Scientist: The surface this binder covers belongs to superoxide dismutase [Cu-Zn] from Lautropia. It is a patch of strands and loops where prolines and glycines sit among charged lysines, arginines and glutamates. These are the two chains.
Target: MTFPIQRMTLAVLATLSISACAHEHGAHDHEHAAAAAEGAQRATEAVARLQPTVGSPTQGTIRFVHEGDQIRIQGEVAGLEPNSDHGFHVHEKGDCSAPDATSAGGHFHLPGQKHGDPARDDDHHHAGDLGNIHAGADGVAKVDLVLPQTQLTLGDGPQNILGRGLIVHKGKDDLHSQPTGDAGGRAACAVIKAVR
Starting binder: MSEVEKELEELRAEYLEILAGLEQAYEEGDDELFEEYMERLYEFFRAYNALQEKYENEEYREEFSSFQRFLMRNSFPLAQLIKKVEKRSSQ
Which parts of the binder meet that patch?

Colleague: Helices 2 and 3, plus the loop between them. On helix 2, the binder's Met38, Tyr42 and Phe45 lie against target Gly55, Pro99, Pro52 and their neighbours, while Glu53 pairs with target Lys193. On helix 3, Met72, Phe76, Leu78, Ala79 and Ile82 supply mostly nonpolar contacts, and Lys83 faces target Glu81. Bear in mind that the structures and the binding verdicts we discuss are all computed; none has been measured.

Scientist: Take helix 3 first. What happens with Met72→Phe and Phe76→Asn together?

Colleague: The predicted effect is negative, so the start remains the current lead. Phe72 keeps Met72's contacts with target Glu76, Ala78 and Val140 and adds Gln59 and Gly60. Asn76 keeps Asp138 but loses Pro82, and the pose shifts. Swapping an aromatic ring for a small polar group probably costs nonpolar contact, though the pair can't be separated.

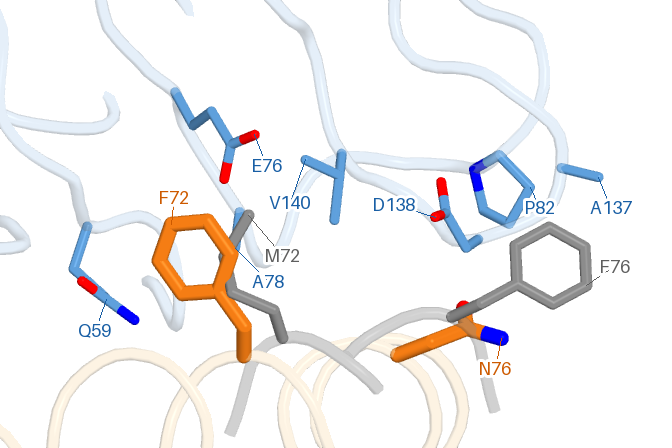
Met72→Phe and Phe76→Asn, with the old side chains in gray, the new ones in orange and target Gln59, Glu76, Ala78, Pro82, Ala137, Asp138 and Val140 in blue. In every panel, a dashed line is a polar contact in that particular model; the discussion ignores those that don't recur across predictions.

Scientist: And Glu53→Asp, on helix 2?

Colleague: This mutant is predicted to bind better, and it becomes the current lead. Asp53 keeps the negative charge and the salt bridge with target Lys193. The side chain is shorter by one carbon, but the contacts don't show why that helps.

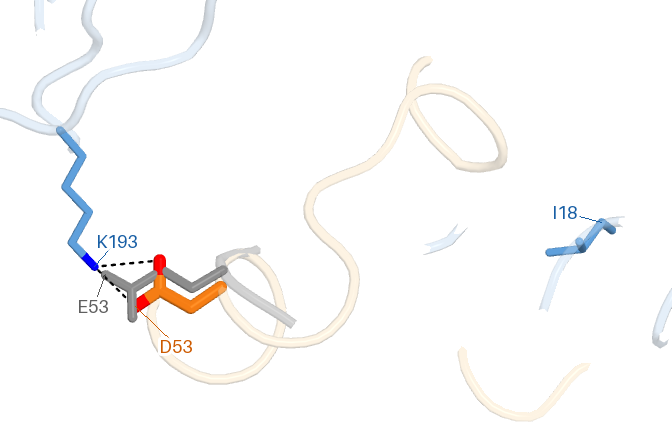
Glu53→Asp, with target Ile18 and Lys193.

Scientist: Next is a helix 3 pair, Leu71→Met and Lys83→Leu.

Colleague: It scores far below the current lead, which stays. Leu83 still lies against target Glu81, but the salt bridge Lys83 made there is gone. Met71 only grazes Gln59, just as Leu71 does, and Met38 picks up Ser56. Losing the positive charge opposite Glu81 is a likely cost, but the two substitutions share the result.

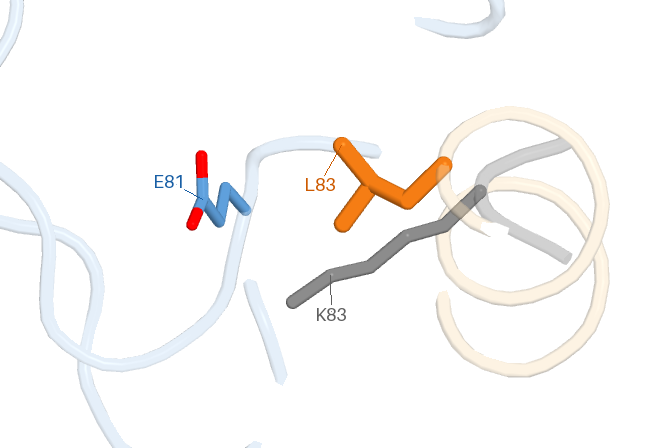
Lys83→Leu, with target Glu81.

Scientist: On helix 2, what do Phe45→Asn and Gln52→Arg do?

Colleague: They make a mutant far inferior by the score, and it is dropped. In the lead, Phe45 rests on target Pro52 and Gln59, while Gln52 hydrogen-bonds to Arg49 and lies against it. The model finds no dependable placement for either new side chain, so their contacts can't be read. Removing a ring beside Pro52 and bringing a positive charge towards Arg49 are both plausible costs, and nothing here separates them.

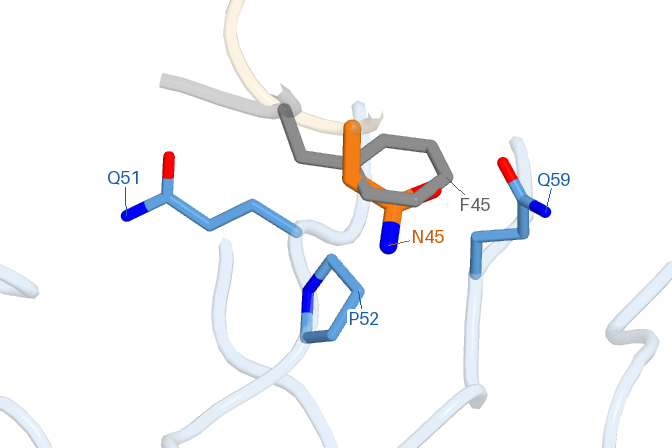
Phe45→Asn, with target Gln51, Pro52 and Gln59.

Scientist: Same helix, Arg46→Lys with Asn49→Glu?

Colleague: Predicted to bind worse, so the lead is unchanged. Lys46 gains a hydrogen bond to the backbone of target Cys96, where Arg46 merely brushes Gln51. Glu49 rests on Gln51 instead of hydrogen-bonding to it. Phe45 also reaches Gln51, but Gln52 loses its hydrogen bond to Arg49 and Lys83 its packing on Glu81. Those lost contacts may outweigh the gains; which substitution is responsible stays open.

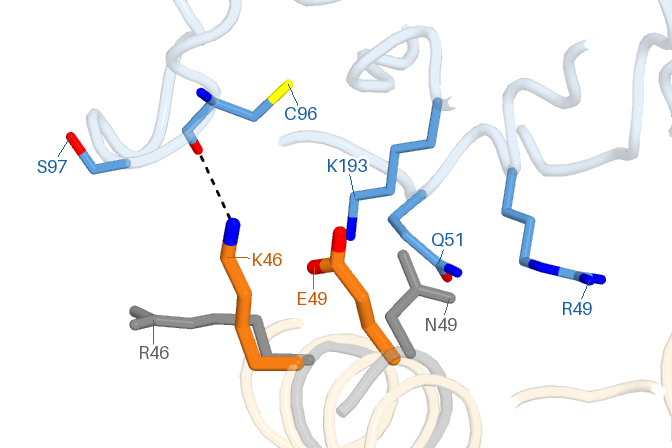
Asn49→Glu and Arg46→Lys, with target Arg49, Gln51, Cys96, Ser97 and Lys193.

Scientist: What about Glu58→Pro, in the loop between helices 2 and 3?

Colleague: The predicted effect is neutral, and the lead is kept. Neither Glu58 nor Pro58 holds a steady contact with the target in this comparison, which fits the lack of change.

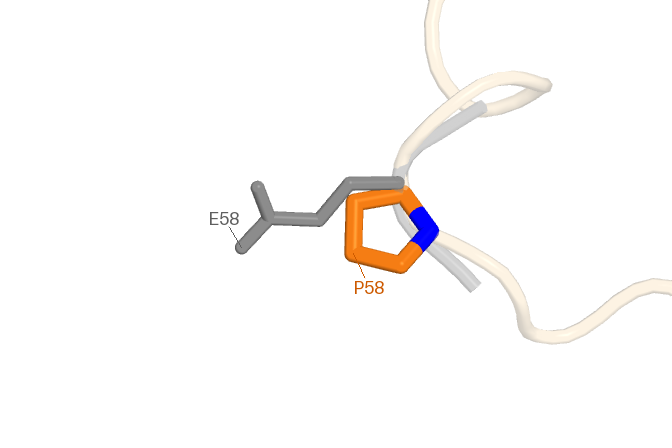
Glu58→Pro, with the old binder laid onto the new pose and no target residue close enough to be drawn.

Scientist: Gln68→Asp, on helix 3?

Colleague: It scores level with the current lead, which isn't replaced. Gln68's hydrogen bond to target Gln59 disappears, and Asp68 only skims Thr61. Presumably that one bond contributes little, at least while the side chain stays polar.

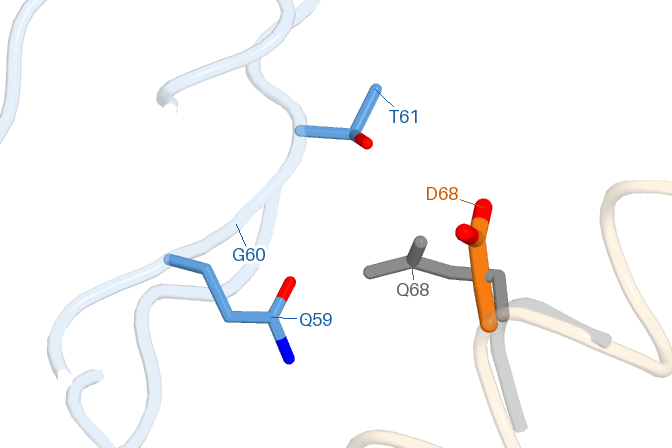
Gln68→Asp, with target Gln59, Gly60 and Thr61.

Scientist: Leu41→Thr, on helix 2?

Colleague: This one is inferior by the score, and the lead stands. Leu41 lightly touches target Ser56; Thr41 has no steady contact. Asp53 gains a salt bridge with Arg49, yet that doesn't rescue the mutant. The smaller, more polar side chain probably gives up useful nonpolar surface.

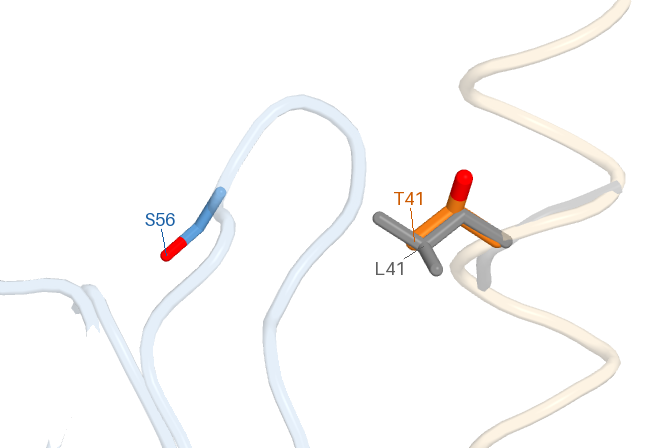
Leu41→Thr, with target Ser56.

Scientist: Now one substitution on each helix: Phe45→Tyr and Phe76→Val.

Colleague: The predicted effect is strongly negative, and the lead carries on. Tyr45 rests on target Pro52 and Gln59 exactly as Phe45 does. Val76 keeps Asp138 but loses Pro82. The smaller side chain at 76 could explain part of the drop, but the added hydroxyl at 45 can't be cleared.

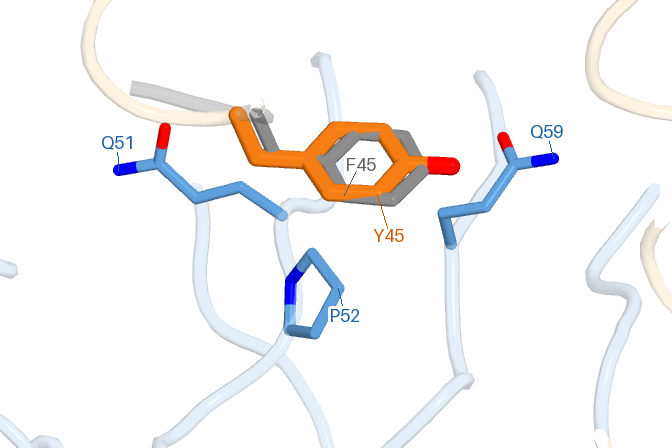
Phe45→Tyr, with target Gln51, Pro52 and Gln59.

Scientist: Back to position 68, with Gln68→Met.

Colleague: It is predicted to bind far worse, so Gln68 stays in the lead. The hydrogen bond to target Gln59 is lost, and Met68 only grazes Gln59 and Thr61. The pose shifts: Asn49, Asp53 and Glu56 all gain contacts with Arg49, while Tyr42 loses Val54 and Pro99 and Met72 loses Ala78. A likely reason is that a nonpolar side chain suits these polar neighbours poorly.

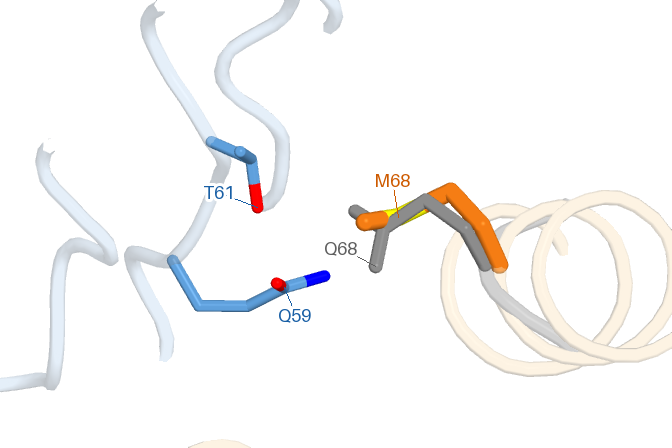
Gln68→Met, with the old binder laid onto the new pose and target Gln59 and Thr61 drawn.

Scientist: And position 53 again, as Asp53→Leu?

Colleague: Far inferior by the score; the lead keeps Asp53. Leu53 still lies against target Lys193, but it has no charge with which to form the salt bridge. Gln52's hydrogen bond to Arg49 and Lys83's packing on Glu81 go too. Losing the negative charge beside a lysine is the probable cause.

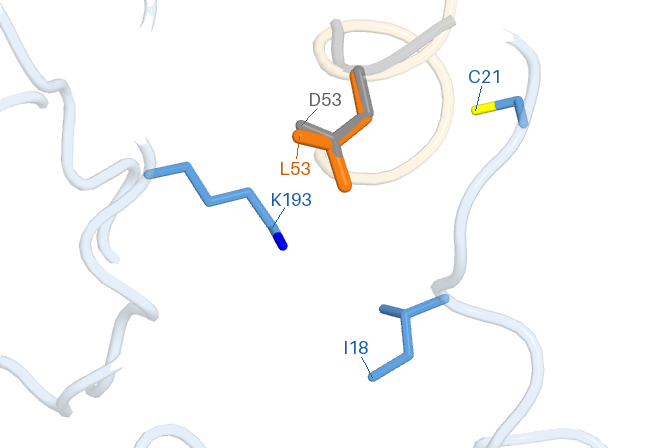
Asp53→Leu, with the old binder laid onto the new pose and target Ile18, Cys21 and Lys193 drawn.

Scientist: Two on helix 3: Ser65→Glu and Ala79→Met.

Colleague: This mutant scores above the current lead and replaces it. Met79 keeps Ala79's contacts with target Pro57 and Gly79 and adds Pro82. Position 65 has no steady target contact before or after. The pose shifts, and Glu58 now forms salt bridges with Arg49 and Arg63 and rests on Val195. The longer nonpolar side chain at 79 plausibly helps beside the prolines, but the credit belongs to the pair.

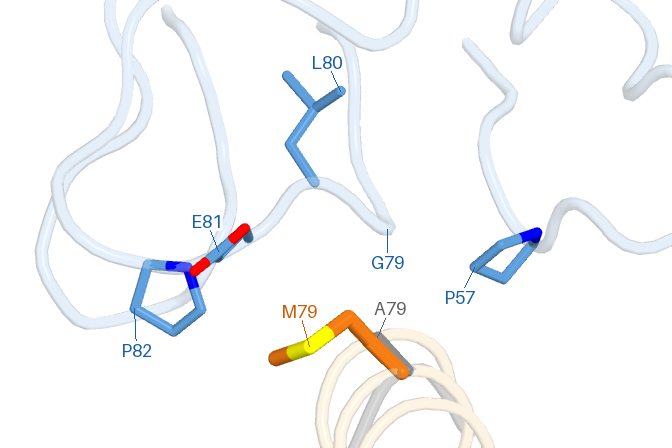
Ala79→Met, with target Pro57, Gly79, Leu80, Glu81 and Pro82.

Scientist: From that lead, what do Leu71→Pro and Ile82→Asn do on helix 3?

Colleague: They put the mutant far below the lead, which is retained. Asn82 trades Ile82's packing on target Pro57 for a hydrogen bond to the backbone of Gly55. Pro71 still only brushes Gln59. As the pose shifts, Tyr42 gains contacts with Gln51, Pro52 and Gly55 but loses Pro99, and both Glu58 salt bridges vanish. Proline tends to disrupt a helix, so it may be to blame, but the loss of Ile82 is tangled up with it.

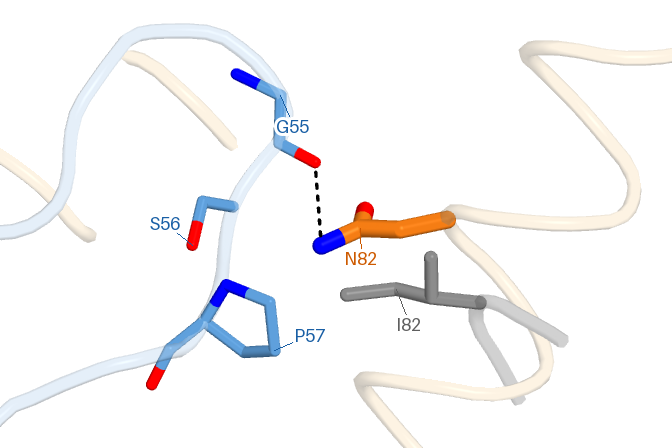
Ile82→Asn, with target Gly55, Ser56 and Pro57.

Scientist: Glu9→Lys, over on helix 1?

Colleague: No real change is predicted, and the lead remains. Position 9 has no steady target contact with either side chain. The pose shifts a little differently all the same, and the contacts offer no reason for that.

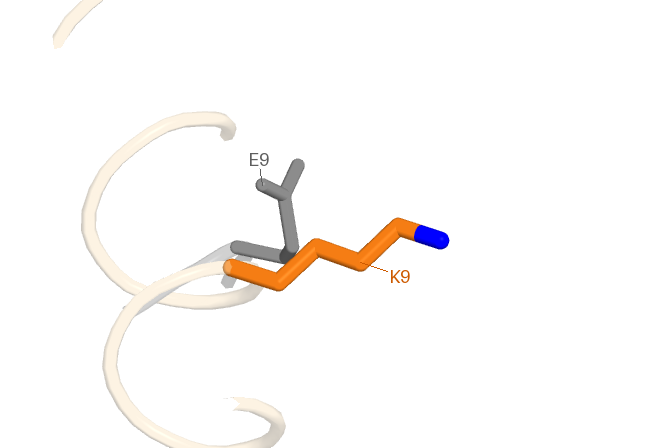
Glu9→Lys, with no target residue close enough to be drawn.

Scientist: Leu71→Gln, on its own?

Colleague: It is predicted to bind worse, so Leu71 is kept. Gln71 actually gains a hydrogen bond to target Gln59, which Leu71 only grazes. Glu56 gains a salt bridge with Arg49 and Gln68 a hydrogen bond to Thr61. Against that, Gln52 loses its hydrogen bond to Arg49, and Glu58 loses both salt bridges. The likeliest reading is that the new polar contacts don't repay those losses.

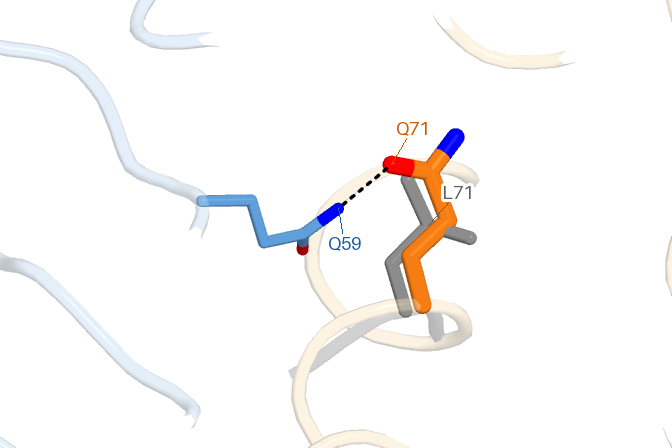
Leu71→Gln, with target Gln59.

Scientist: Met38→Ala on helix 2, with Arg61→Glu on helix 3?

Colleague: The pair scores below the current lead, which holds. Met38 rests on target Gly55; the much smaller Ala38 has no steady contact. Arg61 sits near target Arg63, a like charge, and Glu61 removes that repulsion without making a steady contact of its own. Glu56 gains a salt bridge with Arg49, but Glu58 loses Arg49, Arg63 and Val195. Those losses may explain the result, though not which substitution causes them.

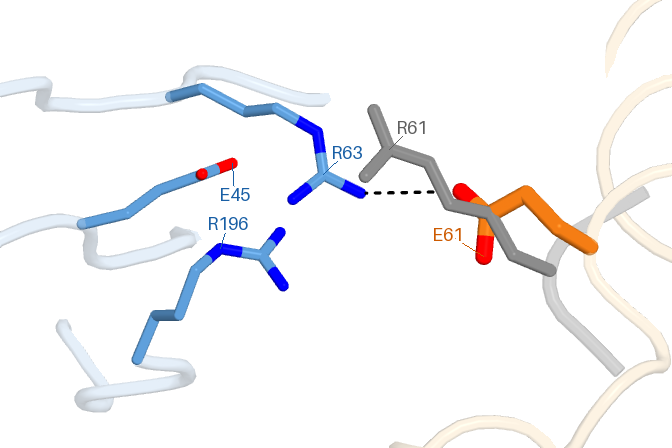
Arg61→Glu, with target Glu45, Arg63 and Arg196.

Scientist: Tyr42→Leu, on helix 2?

Colleague: The predicted effect is negative, and Tyr42 stays. Tyr42 lies against target Thr53, Val54 and Pro99, whereas Leu42 only brushes Pro52 as the pose shifts. Leucine is nonpolar too, so the missing piece is probably the broad aromatic ring.

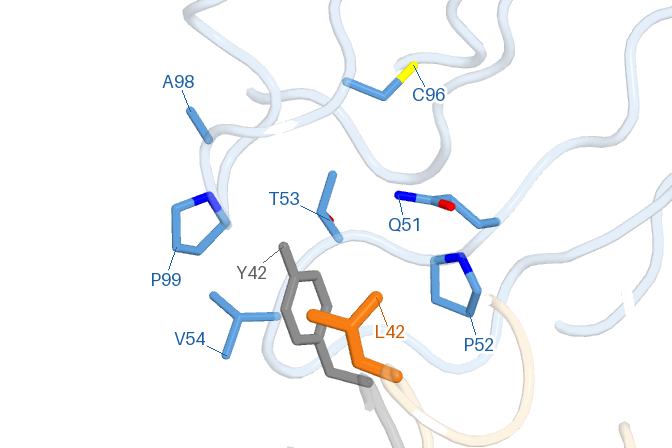
Tyr42→Leu, with target Gln51, Pro52, Thr53, Val54, Cys96, Ala98 and Pro99.

Scientist: And Tyr42→Phe, together with Ser75→Ala on helix 3?

Colleague: It comes out even with the current lead, which is not replaced. Phe42 keeps all three of Tyr42's contacts. Ala75 still rests on target Ala78 and adds Gln59. Elsewhere, Met38, Phe45 and Asp53 gain packing, while Asn49 and Gln68 lose hydrogen bonds to Gln51 and Gln59. The ring probably matters more than the hydroxyl at 42, unless the change at 75 masks a cost.

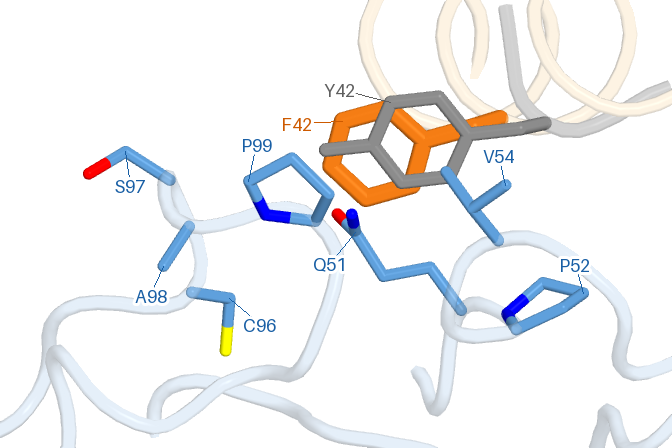
Tyr42→Phe, with target Gln51, Pro52, Val54, Cys96, Ser97, Ala98 and Pro99.

Scientist: So which design ends up best?

Colleague: The one carrying Glu53→Asp, Ser65→Glu and Ala79→Met, which is predicted to bind better than the start.
Final binder: MSEVEKELEELRAEYLEILAGLEQAYEEGDDELFEEYMERLYEFFRAYNALQDKYENEEYREEFESFQRFLMRNSFPLMQLIKKVEKRSSQ

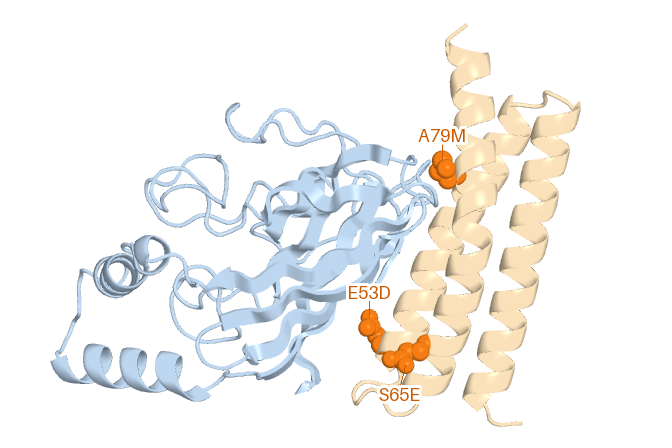
The whole final complex, with the target in pale blue, the binder in pale orange and the side chains that differ from the start as orange spheres.

Scientist: What does this target want from a binder, then?

Colleague: The predictions favor a nonpolar face with charges placed at its edges. The clearest evidence comes from substitutions tested alone. Position 53 needs an acid facing Lys193, with aspartate preferred to glutamate and leucine strongly disfavored. Position 42 wants an aromatic ring against Val54 and Pro99; leucine falls short, and phenylalanine seems to serve as well as tyrosine. Position 68 should stay polar, since aspartate is tolerated and methionine is not. Leucine is the better choice at 41 than threonine, and at 71 than glutamine, even though both leucines touch the target only lightly.

Scientist: And where substitutions came in pairs?

Colleague: There the advice is softer. Methionine at 79 looks useful beside Pro57 and Pro82. Keeping phenylalanine at 45 and 76, isoleucine at 82, methionine at 38 and lysine opposite Glu81 at 83 is the safer course, because every pair that changes one of them is predicted to bind worse. Avoid stripping charge from a salt bridge, putting small or polar side chains where nonpolar ones meet the prolines, and placing proline within helix 3. A new hydrogen bond is no guarantee either: Gln71 gains one and still scores lower. Positions 9 and 58 tolerate the changes tried, but Glu58→Pro was judged before Glu58 gained its salt bridges, so that freedom may not carry over to the final design.